The target was the catalytic domain of a dual specificity phosphatase from Planctomycetia. The site lay where a helix carrying E110, Q114, A117 and A118 led through A121 into an exposed strand, L122 to K125, followed by G126 and P127.

Target sequence: MQEIEVGQLWVGHAMDTRDPHSLFDLGIRAVVDLAYEEPPTPLPRQLIYCRFPILDGAGNDAIVLQLALQTIVDLLRSGHRTLVACSAGMSRSPTLTAFALATFRGETPEAVLQRIAASRALEVKGPLWNEVAALFSKIR

The starting design was a 66-residue minibinder: MKDVEVKRIFLEGGKVLIYIFIDDTILVFYFKSLKEAEEGLQKILEGIRKKYPNDDINITFEFEYQ

Predicted complex (target, then binder):
């Protein structure tokens, strides 16, 4: 997993959610799991676990995308150290993180995506990006 | 025919960001130098040609300075 917002947010993949030792070592308090195709991860009861089953592409329910995005923003604003993960960590978690950090910091989502790309190669699905972008103005 | 758009963004300090648009996917790569970017891009394009061996691959190039 890669730290994208210093001391506040990491982007990762499904195997990162299955390693509670590493999560505790980093002081991570919340896990946002975006992987539709991955089973829910049994995490220790001390961690906040939010699962939003998101498809890597078009066809997601707008309310699921909106709840996922707003949850990440709210966790950041509350100071919770948060992992945002999907299956491979290359599309869904970078996309949701880009828009969440754009909201939290007042940046463009594209500028955030460029920062994420400096830490990991990305394979962003354009239809997913566009569906989340359509909700961006609704996120507070 | 498979259309592949390559956009190179030349960043400060000789760093390079490469966007590759293929089908509905946007590949994003970051390289610390022009040399690594040139070498990396050739490997990426070779991988694309191997993935689509029965397609004619049409590659277009764009660039931008930041």
């Amino acid at each position: 997993m890669q730290e994208i917002e210093v001391g506040q947010l990491w982007v990762g993949h499904a195997m990162d959610t299955r390693d509670p030792h590493s999560l505790f070592d980093l002081g991570i308090r919340a896990v946002v799991d975006l992987a539709y195709e991955e089973p829910p991860t049994p995490l220790p009861r001390q961690l906040i676990y939010c699962r939003f089953p998101i498809l890597d592409g078009a066809g997601n329910d707008a309310i699921v995308l909106q709840l996922a995005l707003q949850t990440i923003v709210d966790l950041l604003r509350s100071g919770h150290r948060t992992l945002v993960a999907c299956s491979a960590g290359m599309s869904r978690s970078p996309t949701l993180t880009a828009f969440a950090l754009a909201t939290f910091r007042g940046e463009t989502p594209e500028a955030v995506l460029q920062r994420i790309a400096a830490s990991r190669a990305l394979e962003v699905k354009g239809p997913l990006w566009n569906e989340v972008a359509a909700l961006f103005s609704k996120i507070r | 025919m498979k259309d592949v758009e390559v956009k190179r963004i030349f960043l400060e300090g000789g760093k390079v960001l490469i966007y590759i648009f293929i089908d509905d996917t946007i590949l994003v790569f970051y390289f610390k130098s022009l040399k690594e970017a040139e070498e990396g891009l050739q490997k990426i394009l070779e991988g694309i040609r191997k993935k689509y061996p029965n397609d004619d691959i049409n590659i277009t190039f764009e660039f931008e300075y930041q």

Residues numbered above 100 belong to the target, and the rest to the binder. The binder's third strand lay alongside the target's strand, with backbone hydrogen bonds from V28 to L122 and I26 to V124, and from the adjoining loop residue D24 to G126. Nothing was measured in a lab: all structures and outcomes were computed. Each step mutated the best design so far, called the reference, and was compared with it.

The first step paired L27M with F29Y, both on the third strand, and predicted affinity increased. Leucine had packed against E123, whereas methionine only grazed L122 and E123. Tyrosine rested on A121 as phenylalanine had, and elsewhere D24 gained a salt bridge to K125. That charge pair may have helped, though neither mutation could be credited separately. Both were carried into the new reference.

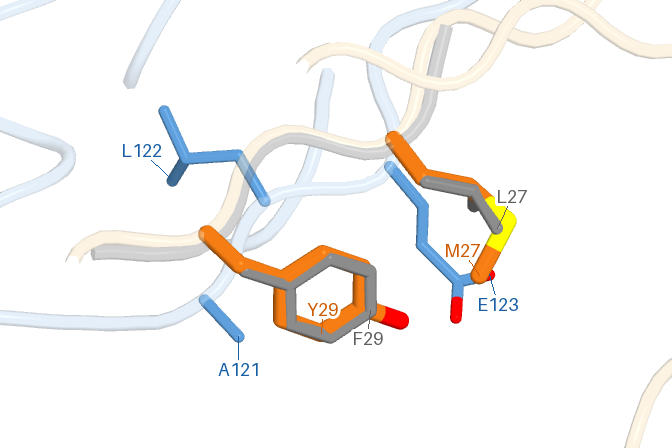
L27M and F29Y beside A121, L122 and E123, with old side chains in gray, new ones in orange and target residues in blue. Dashes in these pictures mark polar contacts in a single prediction; the text goes by what most predictions agree on, which may be fewer bonds.

With Y30G and S33T, predicted affinity was lower. Y30, on the third strand, had covered A118. Glycine made a backbone hydrogen bond to A117 but had no side chain to replace that packing, and it generally makes strands less stable. Loop position 33 had no lasting target contact either way, so the missing ring was the likelier cause. Neither mutation was kept.

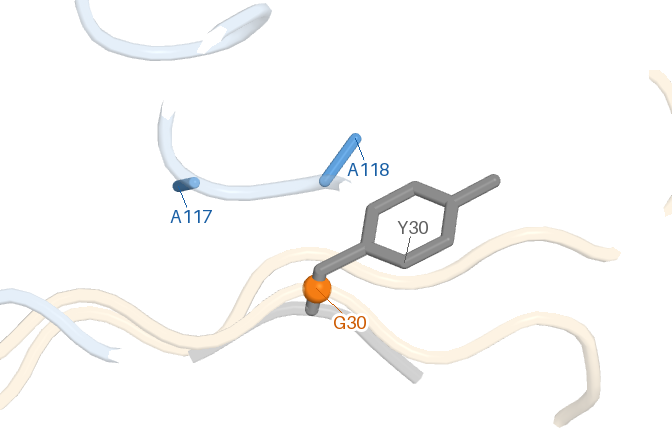
Y30G beside the target's A117 and A118.

Step 3 combined L11H, M27L, Y30G and G47R, and predicted affinity decreased sharply. H11, on the first strand, just reached Q114, L27 packed on E123 again, and R47 on the binder's helix made no steady contact with the target. Glycine again traded packing on A118 for a backbone bond to A117. Y30G was the common suspect in two losses, but it had company both times. The reference stood.

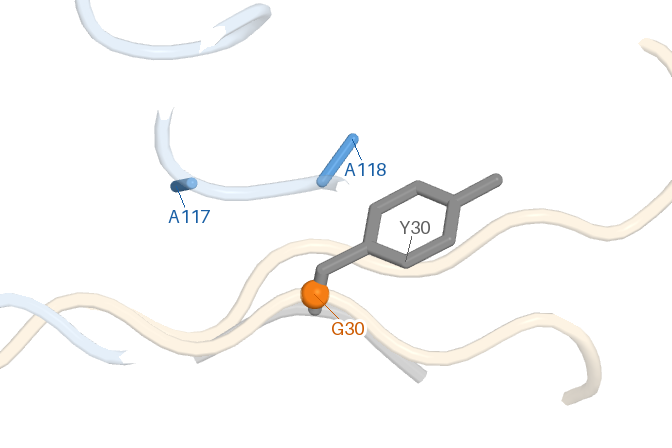
Y30G with A117 and A118 of the target helix.

L17F, on the second strand, gave a much higher predicted affinity. Leucine had packed only against Q114, while phenylalanine reached A117 as well. Alanines leave a low, nonpolar patch on a helix, and a broad ring probably covered it better than leucine could. As the only mutation in this step, F17 earned the credit and joined the reference.

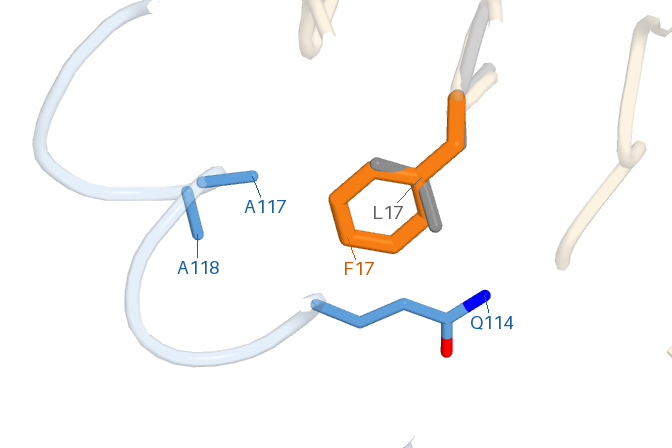
L17F beside the target's Q114, A117 and A118.

Next came I9V, which left predicted affinity about the same. This first-strand position only brushed Q114 with either side chain, so removing a methyl group apparently mattered little. The reference kept its isoleucine.

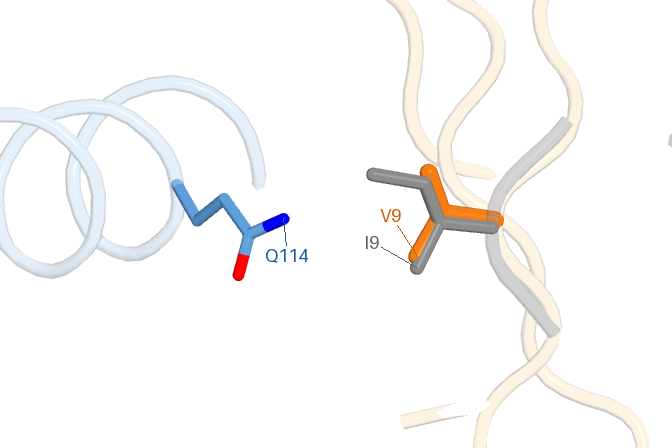
I9V near the target's Q114.

V28F sent predicted affinity far lower. Valine had sat in the paired strand, packing against A117 and L122 while its backbone bonded to L122. With phenylalanine, the binder could no longer be placed confidently, so there were no new contacts to interpret. A plausible reading was that the ring needed more room than the closely paired strands allowed. V28 stayed.

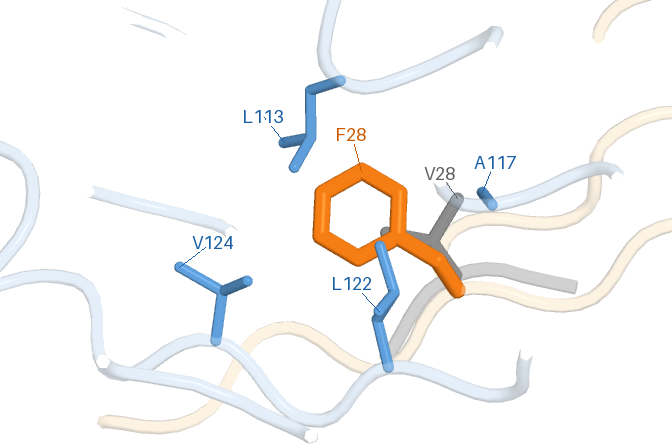
V28F among the target's L113, A117, L122 and V124.

When F17I was paired with V28S, predicted affinity decreased steeply. I17 packed on A117 and A118 but left Q114. S28 kept the backbone pairing and added a hydrogen bond to the backbone of L122, yet gave up valine's nonpolar packing. Elsewhere, Y19 gained packing on A117 but lost its hydrogen bond to Q114, and both D24 and T25 lost their polar links to K125. The added bond evidently could not offset these changes, and the pair was discarded.

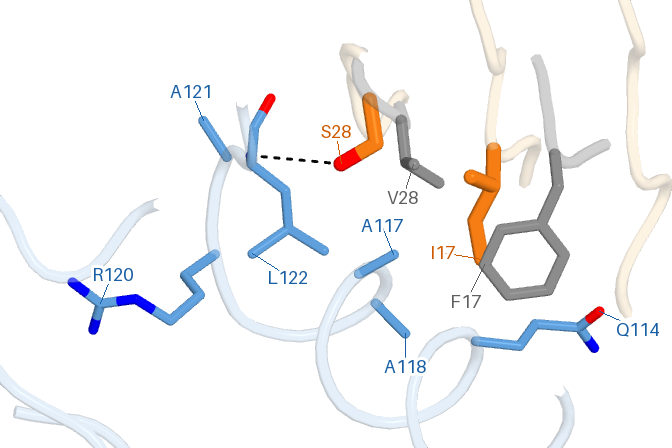
V28S and F17I with nearby target residues, including Q114, A117, A118 and L122.

Step 8 introduced I9L, D24Y, M27F and Q66N, and predicted affinity was much lower. No reliable binding arrangement emerged. Position 9, M27 and the terminal Q66 had made only glancing contacts, whereas D24 had formed the salt bridge to K125, bonded to the G126 backbone and packed on P127. Losing its negative charge was a reasonable suspect, though an unproven one. All four were dropped.

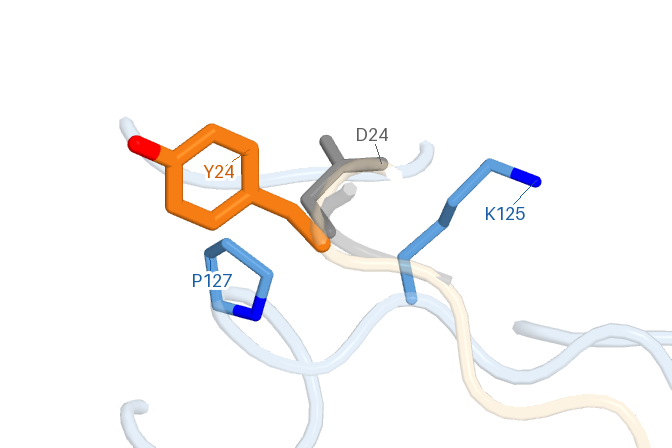
D24Y beside the target's K125 and P127.

For I9V, L11H, M27L and G47R together, predicted affinity was higher. H11 hydrogen-bonded to Q114, where leucine had made no steady contact, and L27 restored packing on E123. V9 skimmed E110 and Q114, while R47 stayed out of the interface. Elsewhere, Y19 gained a hydrogen bond and packing with E110, and I26 settled against G126. All four mutations entered the reference.

Three of them had appeared in step 3, which added to the suspicion of Y30G there, although the newer design also had F17 and V9. The histidine's bond offered a plausible reason for the gain, but its effect was not isolated.

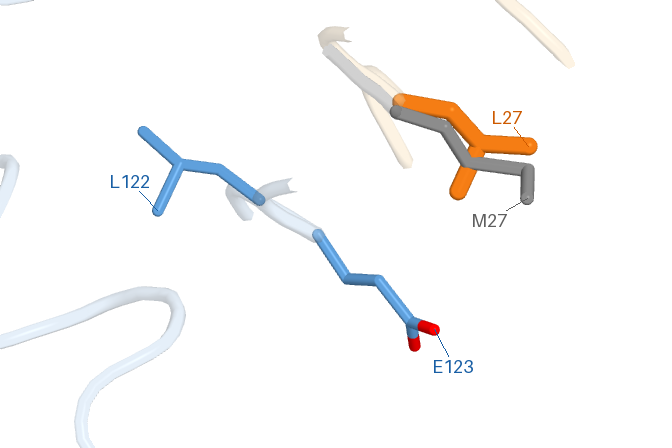
M27L beside the target's L122 and E123.

Y19L, I26Q, Y29R and Q66A brought a large decrease in predicted affinity. Y19, on the second strand, and Q66 had each hydrogen-bonded to E110 and Q114, and neither replacement could do so. Q26 kept the backbone bond to V124 but lost the packing on G126, and the D24 salt bridge disappeared. R29 stayed on A121 and added a salt bridge to E123 and a bond to the L122 backbone. Those gains apparently fell short of the losses, and the reference was unchanged.

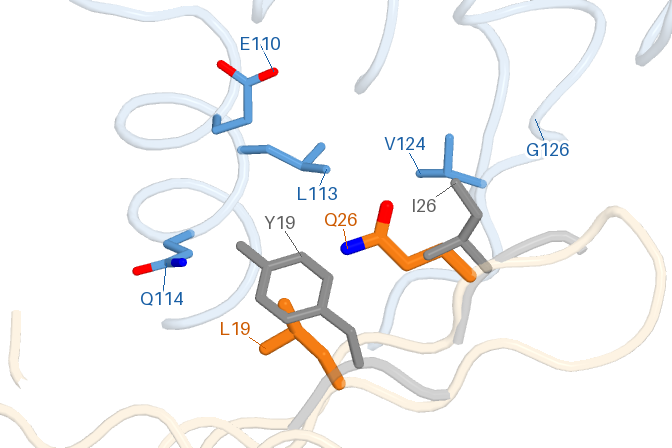
I26Q and Y19L with the target's E110, L113, Q114, V124 and G126.

Step 11 made F17I, D24N, V28I and Y30Q, and predicted affinity was far lower. The complex had no trustworthy pose. In the reference, F17 spanned Q114, A117 and A118, Y30 also covered A118, V28 fitted against A117 and L122, and D24 paired with K125. Removing two rings and a charge while enlarging the valine offered too many explanations to choose among. None was retained.

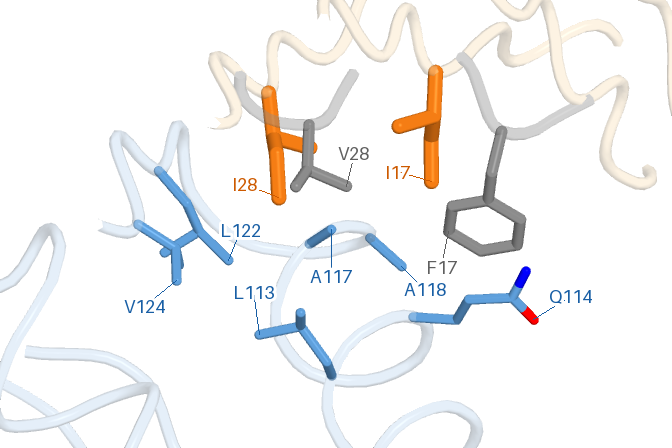
V28I and F17I near the target's Q114, A117, A118 and L122.

After I26V alone, predicted affinity decreased. The backbone bond to V124 survived, but the shorter side chain no longer packed on G126, and Y19 lost its hold on E110. Glycine has no side chain to offer, so a partner has to reach its backbone, and valine seemed too short. Isoleucine remained.

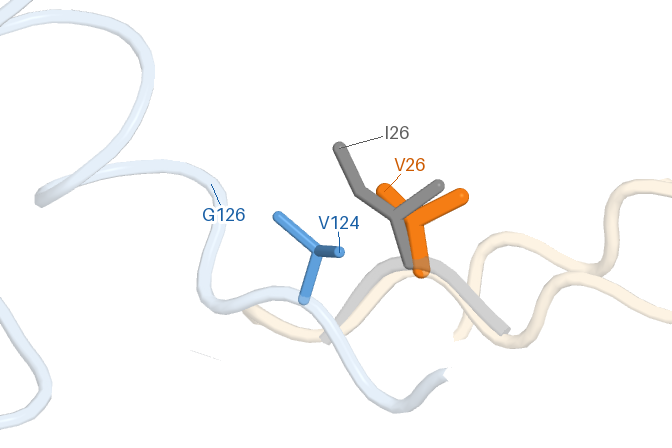
I26V beside the target's V124 and G126.

Y19L, now on its own, made predicted affinity much lower. Tyrosine had packed against E110 and hydrogen-bonded to both E110 and Q114, whereas leucine made no lasting contact. I26 also lost its packing on G126, and Q66 its bond to Q114. A long ring tipped with a hydroxyl appeared well suited to this polar end of the helix. The mutation was rejected, and it could by itself have accounted for much of the loss in step 10.

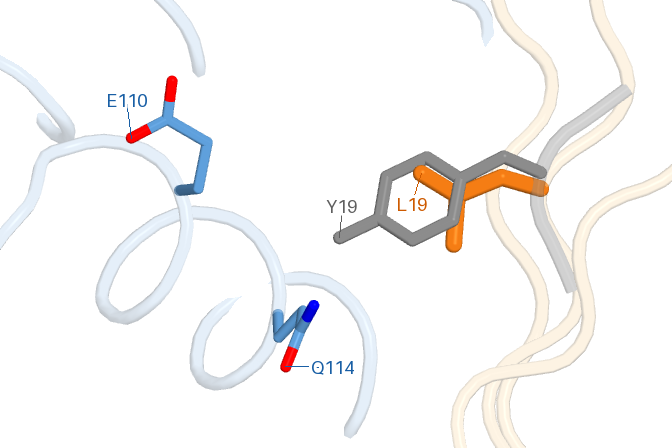
Y19L beside the target's E110 and Q114.

Step 14 tried I26L, and predicted affinity was lower. Like valine, leucine kept the V124 backbone bond while the G126 packing and the contacts between Y19 and E110 vanished. T25 gained packing on K125, but D24 lost its salt bridge. Leucine is the same size as isoleucine and branches farther from the backbone, so the position seemed to need isoleucine's shape as well as its length. I26 stayed.

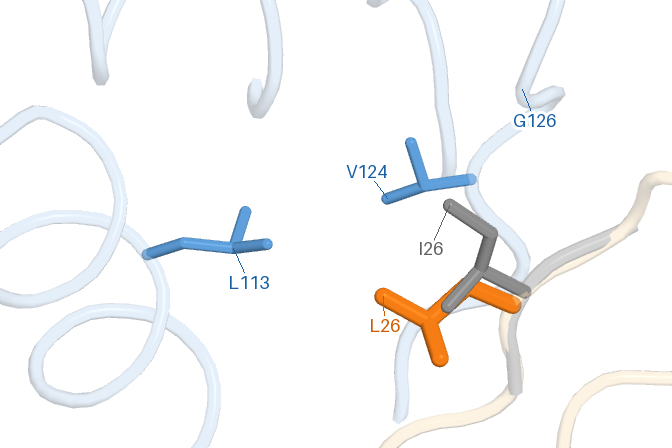
I26L with the target's L113, V124 and G126.

With F17L, D24R, V28M and Y29M, predicted affinity decreased greatly, and the binder's placement became uncertain. F17L undid the earlier gain on the helix, D24R put a positive charge where K125 had found a negative partner, V28M lengthened a closely fitted side chain, and Y29M removed the ring from A121. Any of these could have contributed, and the set was abandoned.

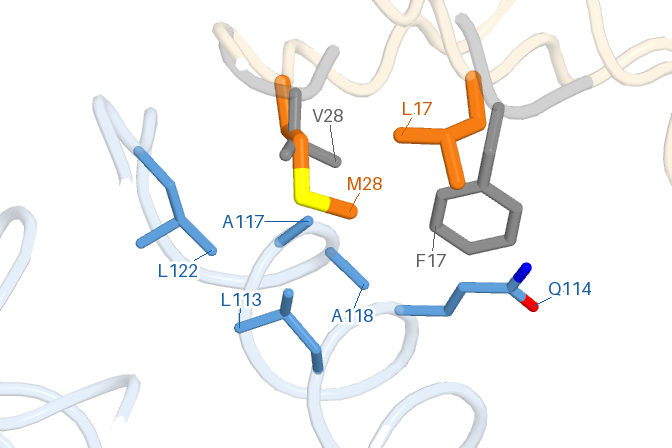
V28M and F17L near the target's Q114, A117, A118 and L122.

I48L produced essentially no change in predicted affinity. The position lay on the binder's helix, and neither residue made steady contact with the target. The same swap that had mattered at position 26 seemed harmless away from the interface, and the reference was left as it was.

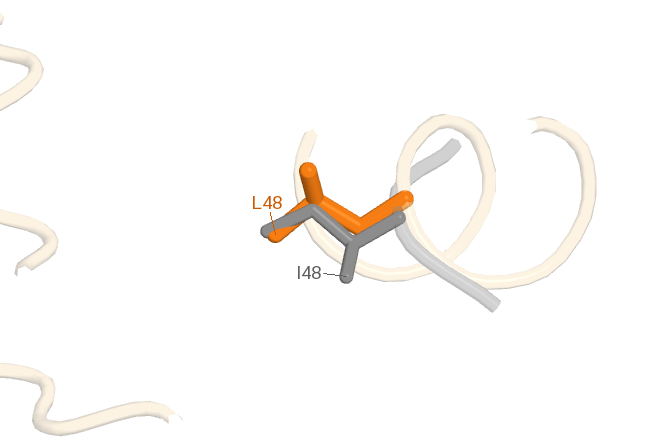
I48L, with no target residue close enough to be drawn.

Step 17 combined L27Y and Y30H, and predicted affinity decreased. Y27 still packed on E123 and H30 on A118, but F17 lost its own contact with A118. The smaller, more polar histidine may have covered that patch less well, although these similar contacts explained little. Neither mutation was adopted.

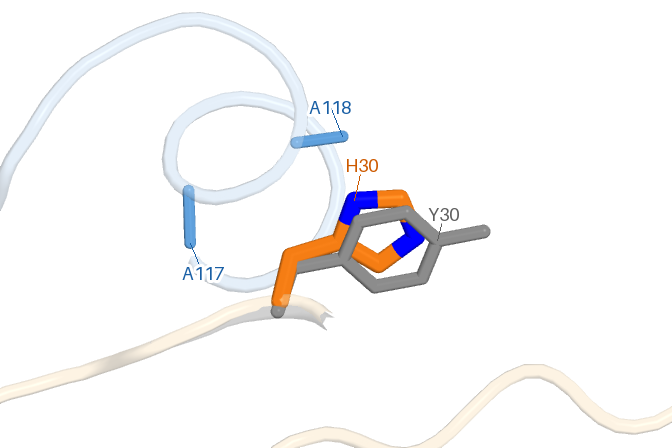
Y30H beside the target's A117 and A118.

H11K, Y19W, F21Y and F61Y together gave a lower predicted affinity. K11 lost histidine's bond to Q114, while strand positions 21 and 61 remained without steady target contacts. W19 packed on E110, L113 and Q114 and bonded to Q114, but no longer hydrogen-bonded to E110. I26 gained packing on V124 and W129, and V28 on L113, yet F17 left A117 and A118 and the D24 salt bridge broke. The bulkier ring may have shifted the binder, trading useful contacts for weaker ones. The set was not kept.

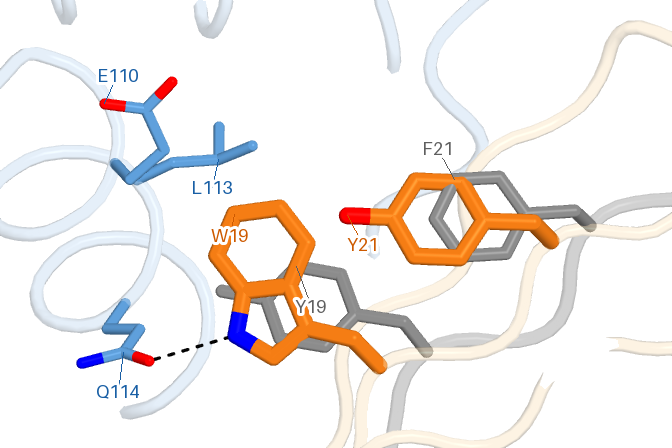
Y19W and F21Y with the target's E110, L113 and Q114.

The best design overall was the reference from step 9. It differed from the start by I9V, L11H, L17F, F29Y and G47R, with position 27 back at leucine. Its interface was modelled confidently, and its predicted affinity was much higher than the starting design's.

Final sequence: MKDVEVKRVFHEGGKVFIYIFIDDTILVYYFKSLKEAEEGLQKILERIRKKYPNDDINITFEFEYQ

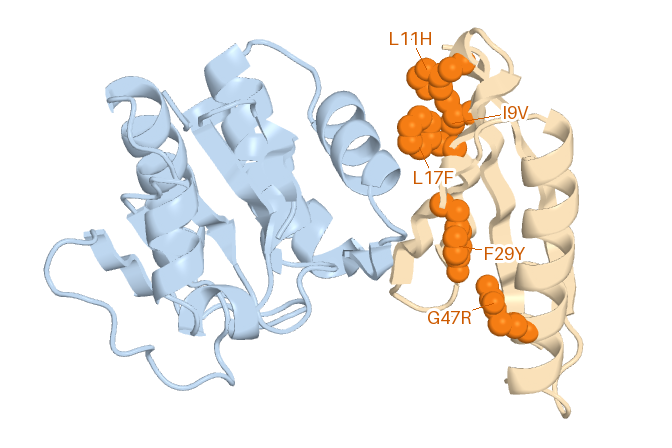
The final complex, with the target in pale blue, the binder in pale orange and side chains that differ from the start as orange spheres.

For this target, the predictions favored a binder strand paired with L122 and V124, backed by side chains fitted to the neighboring helix. Single mutations gave the firmest evidence: phenylalanine at 17 to cover Q114, A117 and A118, tyrosine at 19 to bond with E110 and Q114, isoleucine at 26 against G126, and a compact valine at 28 against A117 and L122.

With less certainty, they favored aspartate at 24 facing K125, tyrosine at 30 over A118, and hydrogen-bonding side chains at 11 and 66 near Q114. T25, L27 and Y29 completed the surface along A121, E123 and K125. The changes to avoid were a bulky ring at 28, leucine in place of either ring at 17 or 19, a shorter or differently branched side chain at 26, and probably glycine at 30 or loss of the charge at 24. New contacts elsewhere did not rescue predicted affinity in designs that gave up these central ones.